# Reading an antibody interface through its mutants

The target is a UPF0033 domain-containing protein from Psychromonas: MEVLDLQKIRCPMSLVKLKRYLLFYDASSNKQQDSQLCLLFSNQQAMQDIILYLDKKRYDYSSIITDKQVAIVMRISANN

The starting binder is an antibody Fv: VH: EVQLVQSGAEVKKPGESLKISCKGSGRGFKYLTVGWVRQMPGKGLEWMGDIYPVASKTTYSEKFKVQVTISADKSISTAYLQWSSLKASDTAMYYCARGHGYRGRGGGSDFEYWGQGTLVTVSS VL: DIVMTQTPLSLSVTPGQPASISCRSSQSLLNSYGDTLLHWYLQKPGQSPQLLIYKASNRFSGVPDRFSGSGSGTDFTLKISRVEAEDVGVYYCSQDLQSPITFGQGTKVEIK

In silico complex, binder last:
Amino acid sequence: MEVLDLQKIRCPMSLVKLKRYLLFYDASSNKQQDSQLCLLFSNQQAMQDIILYLDKKRYDYSSIITDKQVAIVMRISANN
Amino acid sequence: EVQLVQSGAEVKKPGESLKISCKGSGRGFKYLTVGWVRQMPGKGLEWMGDIYPVASKTTYSEKFKVQVTISADKSISTAYLQWSSLKASDTAMYYCARGHGYRGRGGGSDFEYWGQGTLVTVSS
Amino acid sequence: DIVMTQTPLSLSVTPGQPASISCRSSQSLLNSYGDTLLHWYLQKPGQSPQLLIYKASNRFSGVPDRFSGSGSGTDFTLKISRVEAEDVGVYYCSQDLQSPITFGQGTKVEIK
């Protein structure tokens, strides 16, 4: 699974990086890329605008919040 | 290529122990659900249970709960299926499969990627 | 446990012709988010299962558009618009709305 490190980055730049990654994935011509992506954040606040975007665009994701980890695992393809 | 690589085929006798492995690729393995699925010769697919490594959370099918142990080692991106005492009826193909995270929007057990399988033969 | 029932259990198809497989669940597969947690897998001869369709109607990455899924509630259908030789194998529906995760019995698709 690929990891996009968004620690030390705040919106709007974190969202710009995610959108660029998704555009690159969509431009890829083959099945060899993992269909799932992990996003890493410094804290829960840093991921709020990303969650709003994922919900708006109908992506599947799970939030992971532990003492040591703040992350999102998402399916790269949006739902219809 | 996305791959789950399982340990090799096993030929065992009843009463022996066995631990088979499923190694994932990439840094984010611990954030994914790994399930174990049994296929008896000529039969369909049976979910045995799954593990969510980051939370050390396992869920078992009631049928398999006392027969097997599911575990993971996050440091080497590996999940395990283990028997303490094999039976002849454990002869089957065992698949690991990787789901989409644990509990959230979209679920986490639509198994997107599968290992190649581990054939376990238990004969007296 | 949610029982998954597939029909037919075996299907013989002339190449280029359509195929349709039915899956029925013993209870609704709709979750609280409005998602239908039904999935379709293909196991080709001598191979591991592979995901075709997730959440009733979404094609997984790399799956040809001749495969489509439909249905809601308890009744679901997988359609292959034009069967090809590479489509031979056993098709399974599955639910993950609740534990235990359960599969249908499988539908074996063969070429005439």
């Amino acid at each position: 699974m690929e990891v996009l490190d968004l620690q030390k980055i705040r919106c709007p730049m974190s969202l710009v990086k995610l959108k660029r990654y998704l555009l690159f994935y969509d431009a890829s011509s083959n099945k060899q890329q993992d269909s799932q992506l992990c996003l890493l954040f410094s804290n829960q606040q840093a991921m709020q605008d990303i969650i709003l975007y994922l919900d708006k665009k109908r992506y599947d994701y799970s939030s992971i919040i532990t003492d040591k980890q703040v992350a999102i695992v998402m399916r790269i393809s949006a739902n219809n | 290529e996305v791959q789950l690589v399982q340990s090799g085929a096993e030929v065992k006798k009843p009463g022996e122990s066995l631990k088979i492995s499923c190694k994932g690729s990439g840094r984010g393995f611990k954030y994914l659900t790994v399930g174990w699925v049994r296929q008896m010769p000529g039969k369909g697919l049976e979910w045995m249970g799954d593990i969510y490594p980051v939370a050390s959370k396992t869920t078992y099918s009631e049928k398999f709960k006392v027969q097997v142990t599911i575990s993971a080692d996050k440091s080497i991106s590996t999940a395990y299926l283990q028997w303490s005492s094999l039976k002849a009826s454990d002869t089957a193909m065992y698949y690991c499969a990787r789901g989409h995270g644990y509990r959230g929007r979209g679920g986490g057990s639509d198994f997107e990627y599968w290992g190649q399988g581990t054939l376990v033969t238990v004969s007296s | 446990d949610i029982v998954m029932t597939q029909t037919p259990l075996s299907l013989s198809v002339t190449p280029g012709q359509p195929a349709s497989i039915s899956c029925r669940s013993s209870q609704s597969l709709l979750n609280s988010y409005g998602d239908t947690l039904l999935h379709w897998y293909l196991q080709k001869p001598g191979q591991s299962p592979q995901l075709l369709i997730y959440k009733a109607s979404n094609r997984f990455s790399g799956v040809p558009d001749r495969f489509s899924g439909s249905g809601s509630g308890t009744d679901f259908t997988l359609k292959i618009s034009r069967v090809e030789a590479e489509d031979v194998g056993v098709y399974y529906c599955s639910q993950d709305l609740q534990s235990p995760i359960t599969f249908g019995q499988g539908t074996k698709v063969e070429i005439k």

Numbering is sequential along each chain, and binder residues are marked VH or VL. The site spans target strands and neighbouring loops, with a hydrophobic patch around I64, a polar stretch from D34 to Q36, and the charged residues D60 and R75.

Every structure and every shift in binding here is computed, and none has been checked by experiment. Each mutant is compared with the template, the best design so far.

## VH V54L

Is the binder predicted to attach better after VH V54L? No, less well. The valine, in CDR-H2, only grazes target I64, and the leucine mutant has no reliable modelled position on the target. So light a contact does not explain the loss.

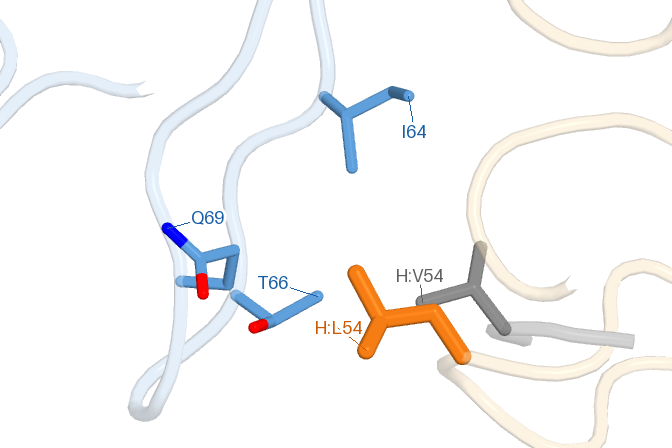
VH V54L near target I64, T66 and Q69, with the old side chain gray, the new one orange and target residues blue. The close-ups each come from a single predicted structure, whose polar contacts are dashed; the text counts only contacts that most of the models share.

## VH G28K

Does VH G28K push predicted affinity up or down? Down. This CDR-H1 glycine brushes target M1 and V3. Lysine's contacts are uncertain, but the loop may need glycine's small size or backbone freedom.

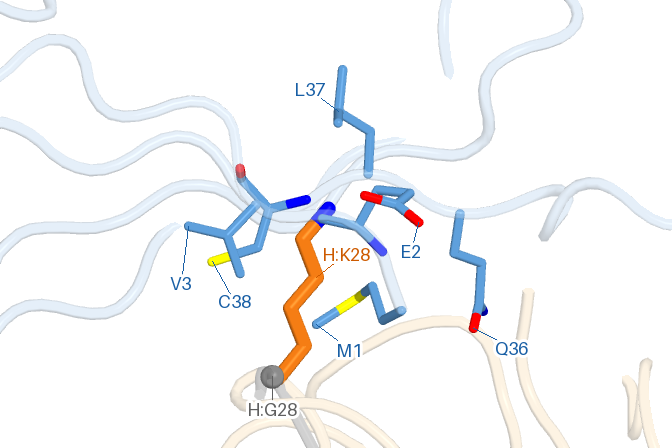
VH G28K, overlaid on the template pose near target M1, E2 and V3.

## VH Y31F

What affinity change is expected from VH Y31F? A large decrease. The CDR-H1 tyrosine lies against target C38, L40, I64, Q69 and A71, and hydrogen-bonds to Q69. Phenylalanine keeps the ring and lacks only the hydroxyl, which suggests that this group matters in the template, though the mutant cannot be placed reliably.

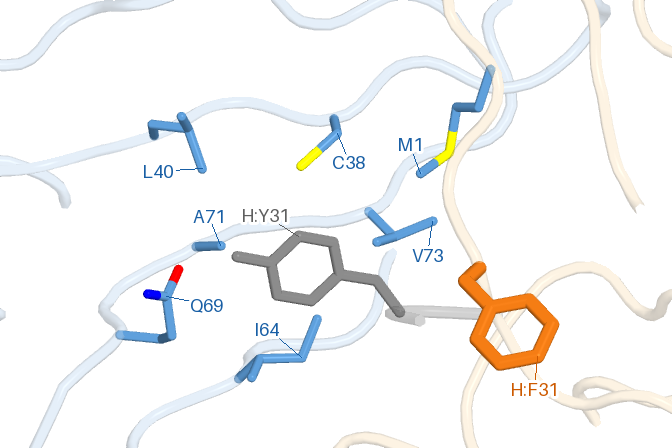
VH Y31F, overlaid on the template pose near target C38, I64 and Q69.

## VH G28H and VH H100P

How do VH G28H and VH H100P together change predicted affinity? They probably lower it sharply. The glycine skims target M1 and V3, while the CDR-H3 histidine rests against target Q36. No clear binding mode emerges afterwards. Proline could distort its loop, but neither swap can be blamed alone.

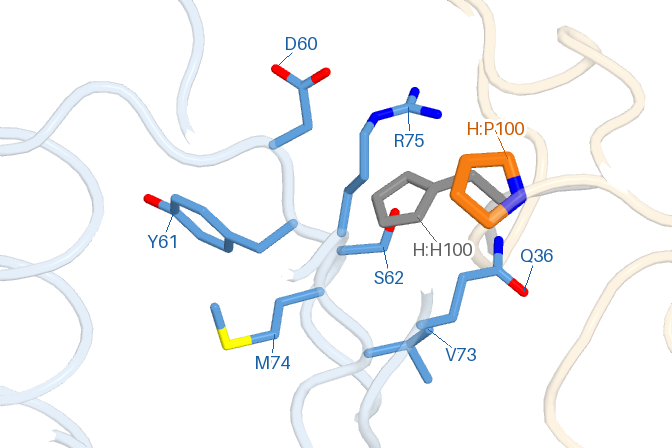
VH H100P, overlaid on the template pose near target Q36, V73 and R75.

## VH H100E

Is VH H100E expected to hold the target as well as the template does? No, far less well. Glutamate replaces the ring beside target Q36 with a flexible, negative side chain whose contacts are unresolved. Target R75 is nearby, yet an opposite charge is apparently no substitute for histidine's fit.

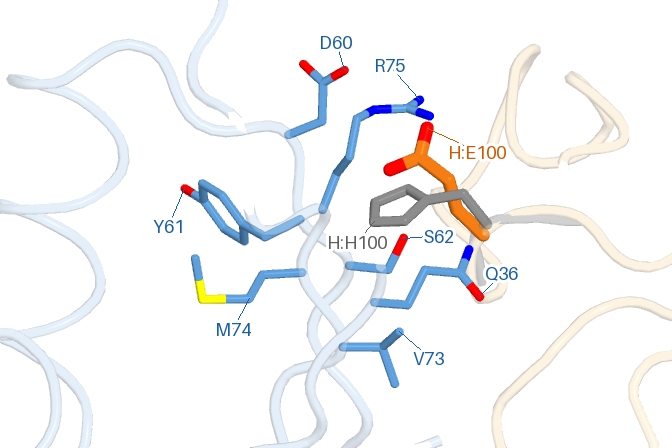
VH H100E, overlaid on the template pose near target Q36, D60 and R75.

## VH V54F

Can VH V54F out-bind the template in the model? No, it falls short. Valine scarcely reaches target I64, and the larger ring yields no trustworthy arrangement. Since leucine also loses ground, extra hydrophobic bulk seems unwelcome here.

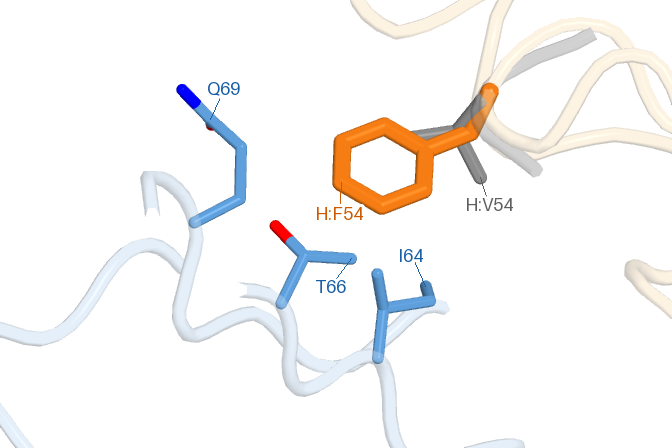
VH V54F, overlaid on the template pose near target I64, T66 and Q69.

## VH R98H

Should we expect tighter attachment after VH R98H? No, predicted binding weakens. Arginine, at the base of CDR-H3, forms a salt bridge with target D34 and a hydrogen bond to target Q36. Histidine's placement is uncertain, but being shorter and mostly neutral, it probably cannot do both jobs.

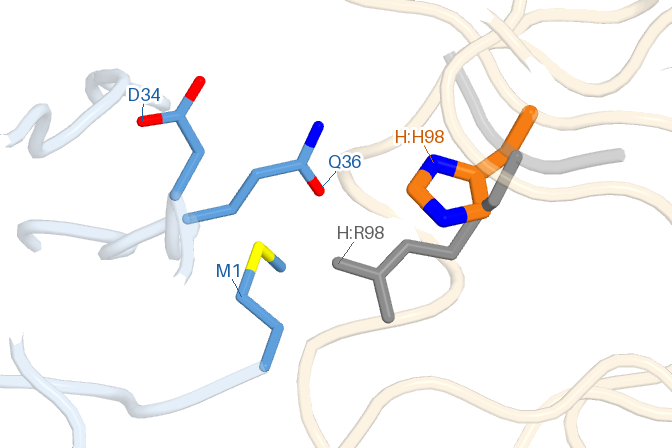
VH R98H near target M1, D34 and Q36.

## VH D110E

Which way does VH D110E move computed affinity? Down. The CDR-H3 aspartate makes a salt bridge with target R75. Glutamate keeps the charge and adds a methylene, so geometry may matter, although there is no dependable mutant structure to show it.

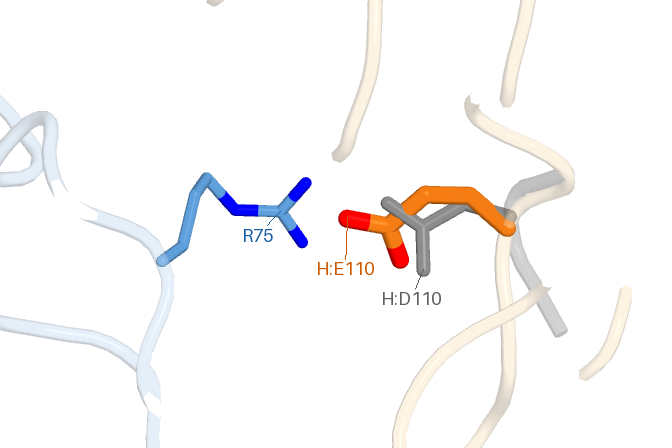
VH D110E, overlaid on the template pose near target R75.

## VH Y52Q and VH Y113I

What is the expected affinity change for VH Y52Q with VH Y113I? None to speak of. Glutamine leans on target I64 as VH Y52 does. Isoleucine gives up the hydrogen bonds from VH Y113 to target S35, while VH E1 parts from target Q32 and VL F60 from target S35. These contacts may be dispensable, or the swaps may offset each other. Neither is kept.

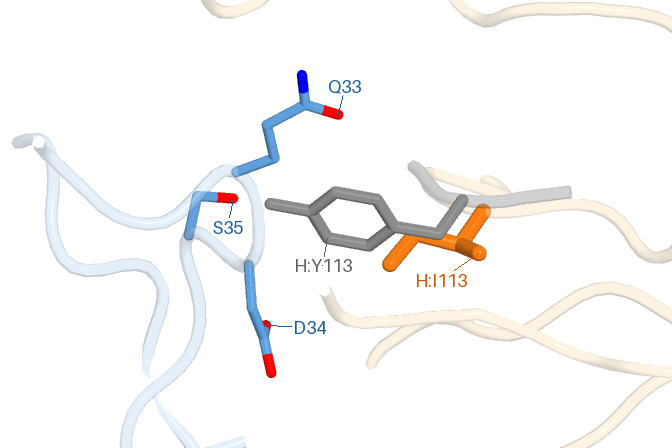
VH Y113I near target Q33, D34 and S35.

## VH Y31R

How does VH Y31R alter modelled affinity? It probably lowers it a great deal. Tyrosine covers target C38, L40, I64 and A71 and bonds to Q69, whereas the arginine mutant finds no convincing placement. A flexible, charged side chain likely suits this largely nonpolar patch poorly.

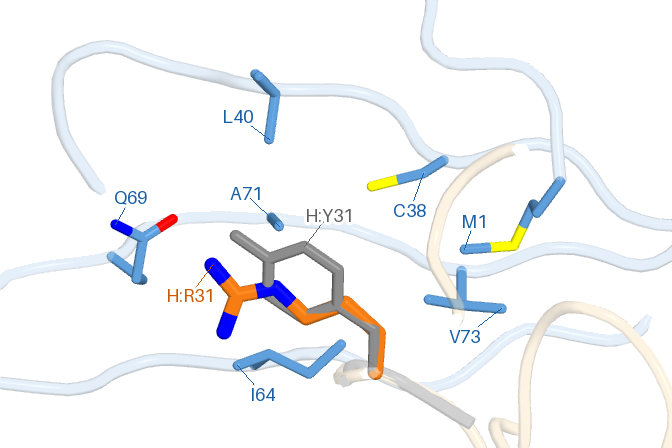
VH Y31R, overlaid on the template pose near target C38, L40 and I64.

## VL S61D

Does VL S61D keep the template's predicted grip? No, it holds less well. The CDR-L2 serine has no lasting target contact, and aspartate's position is unclear, so contacts leave this unexplained. The added negative charge is one possible cause.

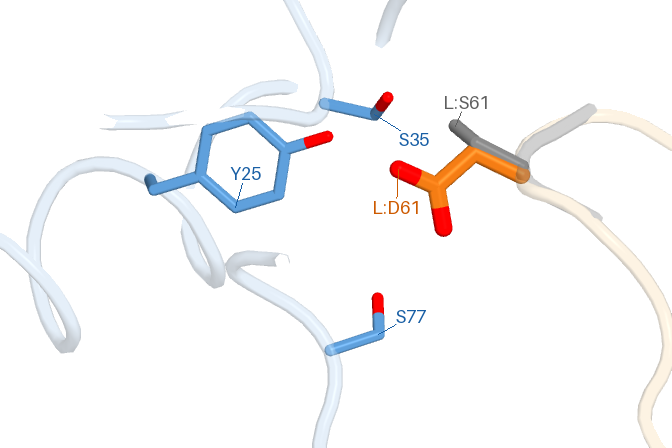
VL S61D, overlaid on the template pose near target Y25, S35 and S77.

## VH G28Y and VH D110W

Is VH G28Y with VH D110W predicted to out-bind the template? No, it falls short. Bulky rings replace the glycine beside target M1 and V3 and the aspartate paired with target R75. Their contacts are uncertain, and either crowding or the missing charge could be responsible. The starting design remains the template.

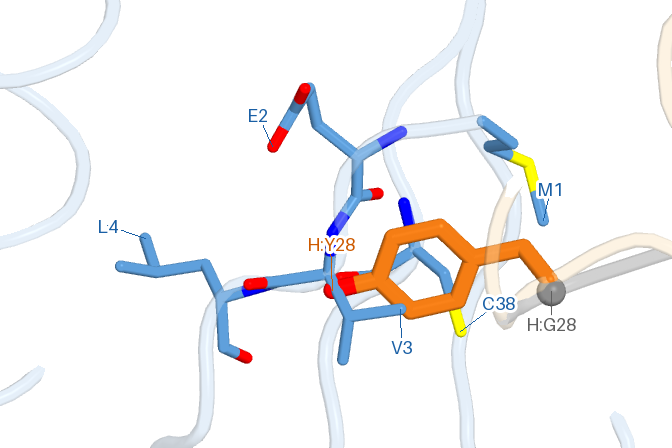
VH G28Y, overlaid on the template pose near target M1, E2 and V3.

## VH G101L

Does the modelled binder attach better after VH G101L? Yes, far better, and this mutant becomes the template. The CDR-H3 glycine lightly touches target S62 and V73, and leucine merely grazes S62, so direct contact explains little.

Elsewhere, VH Y102 settles against target D60 and Y61, VL K55 gains a hydrogen bond to target N79, and VH E112 loses its packing against target Q36. Leucine allows fewer backbone shapes than glycine, so it may steady the loop in a form that presents its neighbours well.

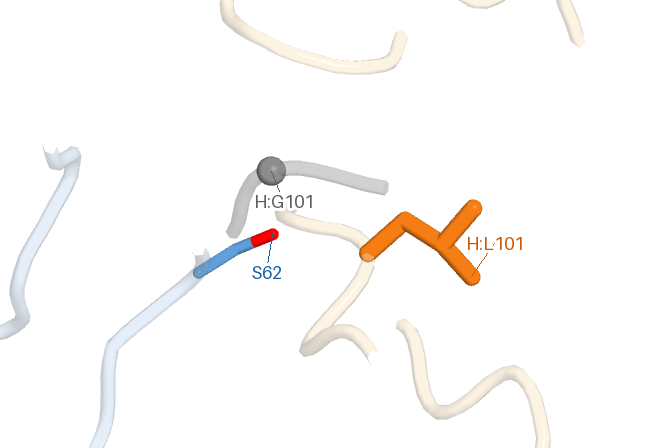
VH G101L beside target S62.

## VL D96S

Does VL D96S send predicted affinity up or down? Up, and the swap joins VH G101L in the template. Neither aspartate nor serine at this CDR-L3 position keeps contact with the target. However, VH H100 trades target V73 for packing and a hydrogen bond with target Q36, and VH V54 meets target Q69. Meanwhile VH Y31 leaves target V73, and VH Y102 leaves target D60. The benefit looks indirect: removing a charge may let the heavy-chain loops settle differently.

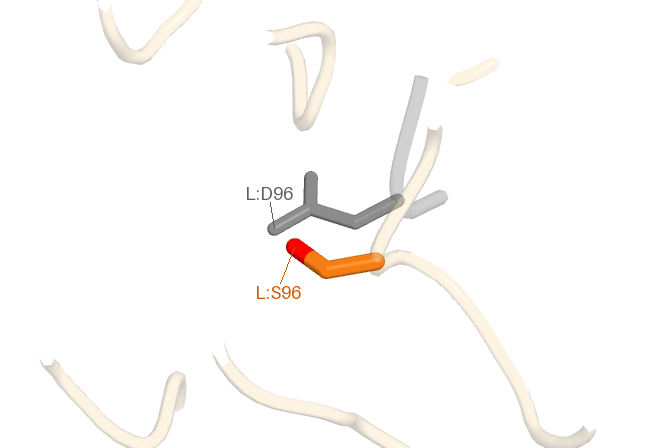
VL D96S, with no target residue close enough to draw.

## VL Y54W and VL S61Q

What affinity change should we expect from VL Y54W with VL S61Q? A predicted increase, and both enter the template. The framework tyrosine rests on target R75, while the broader tryptophan also covers S77 and N79. Serine only brushes target K31, but the longer glutamine hydrogen-bonds to target Y25 and the backbone of K31 and Q33, and lies against S35. Both swaps add contacts, so the credit cannot be divided.

VH H100 and VH Y102 also gain hydrogen bonds, to target R75 and Q36 respectively. VH Y31 regains target V73 but loses L40 and Q69, so its hydrogen bond to Q69 appears unnecessary in this setting.

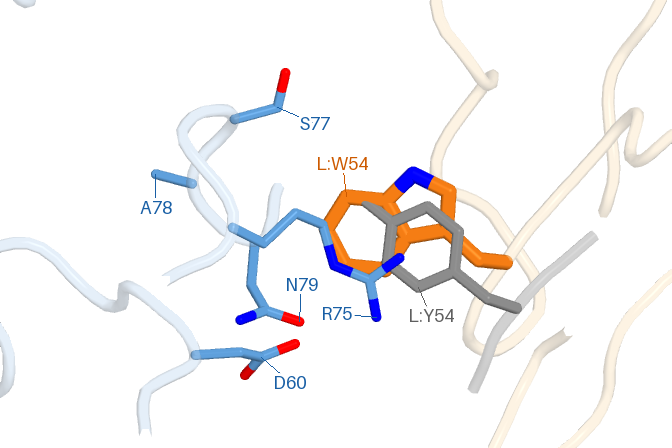
VL Y54W near target R75, S77 and N79.

## VH G28I and VH Y31N

How do VH G28I and VH Y31N change computed affinity? They probably lower it steeply, and neither is kept. In the template, the glycine just reaches target M1 and the tyrosine sits on target I64 and V73. The mutant has no dependable binding mode. Losing the ring, crowding the loop with isoleucine, or both could account for the drop.

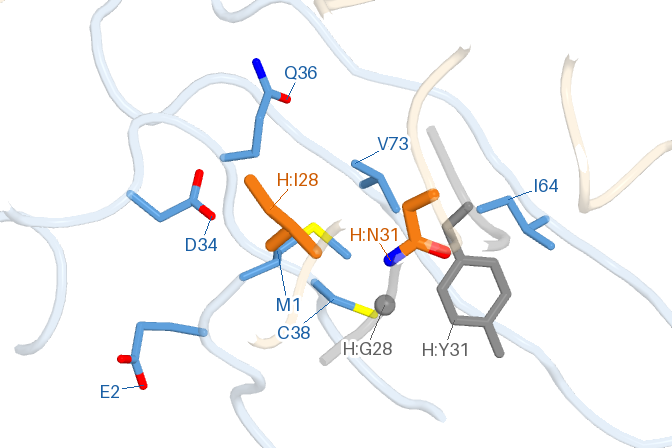
VH Y31N and VH G28I, overlaid on the template pose near target M1, I64 and V73.

## The resulting design and what the target favors

The best design carries VH G101L, VL D96S, VL Y54W and VL S61Q, and is predicted to bind far better than the start: VH: EVQLVQSGAEVKKPGESLKISCKGSGRGFKYLTVGWVRQMPGKGLEWMGDIYPVASKTTYSEKFKVQVTISADKSISTAYLQWSSLKASDTAMYYCARGHLYRGRGGGSDFEYWGQGTLVTVSS VL: DIVMTQTPLSLSVTPGQPASISCRSSQSLLNSYGDTLLHWYLQKPGQSPQLLIWKASNRFQGVPDRFSGSGSGTDFTLKISRVEAEDVGVYYCSQSLQSPITFGQGTKVEIK

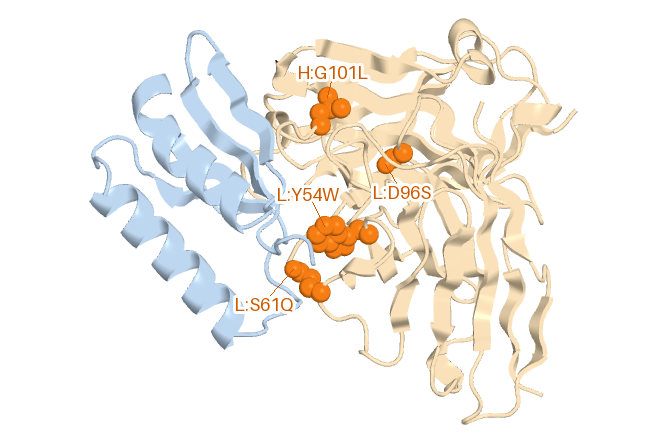
The whole final complex, with the target pale blue, the binder pale orange and side chains that differ from the start as orange spheres.

The predictions favor an interface centred on CDR-H3 and flanked by charge pairs: VH R98 with target D34, VH D110 and VH E112 with target R75, and VL K55 with target D60. Within that loop, they favor histidine at VH 100 and leucine over glycine at VH 101. In the final model, the backbones of VH L101 and VH R103 hydrogen-bond to target S62 and Y61 respectively.

Around this core, they favor tyrosine at VH 31 on the hydrophobic patch and a small, neutral serine at VL 96. Tested as a pair, a broad aromatic at VL 54 and a neutral hydrogen-bonding glutamine at VL 61 extend the interface across the target's loops.

They disfavor extra bulk at VH 54, acids at VH 100 or VL 61, and histidine at VH 98. Glycine is the safest choice at VH 28, though only lysine is tested there alone. Even conservative swaps deserve caution, since VH Y31F and VH D110E both lower predicted affinity.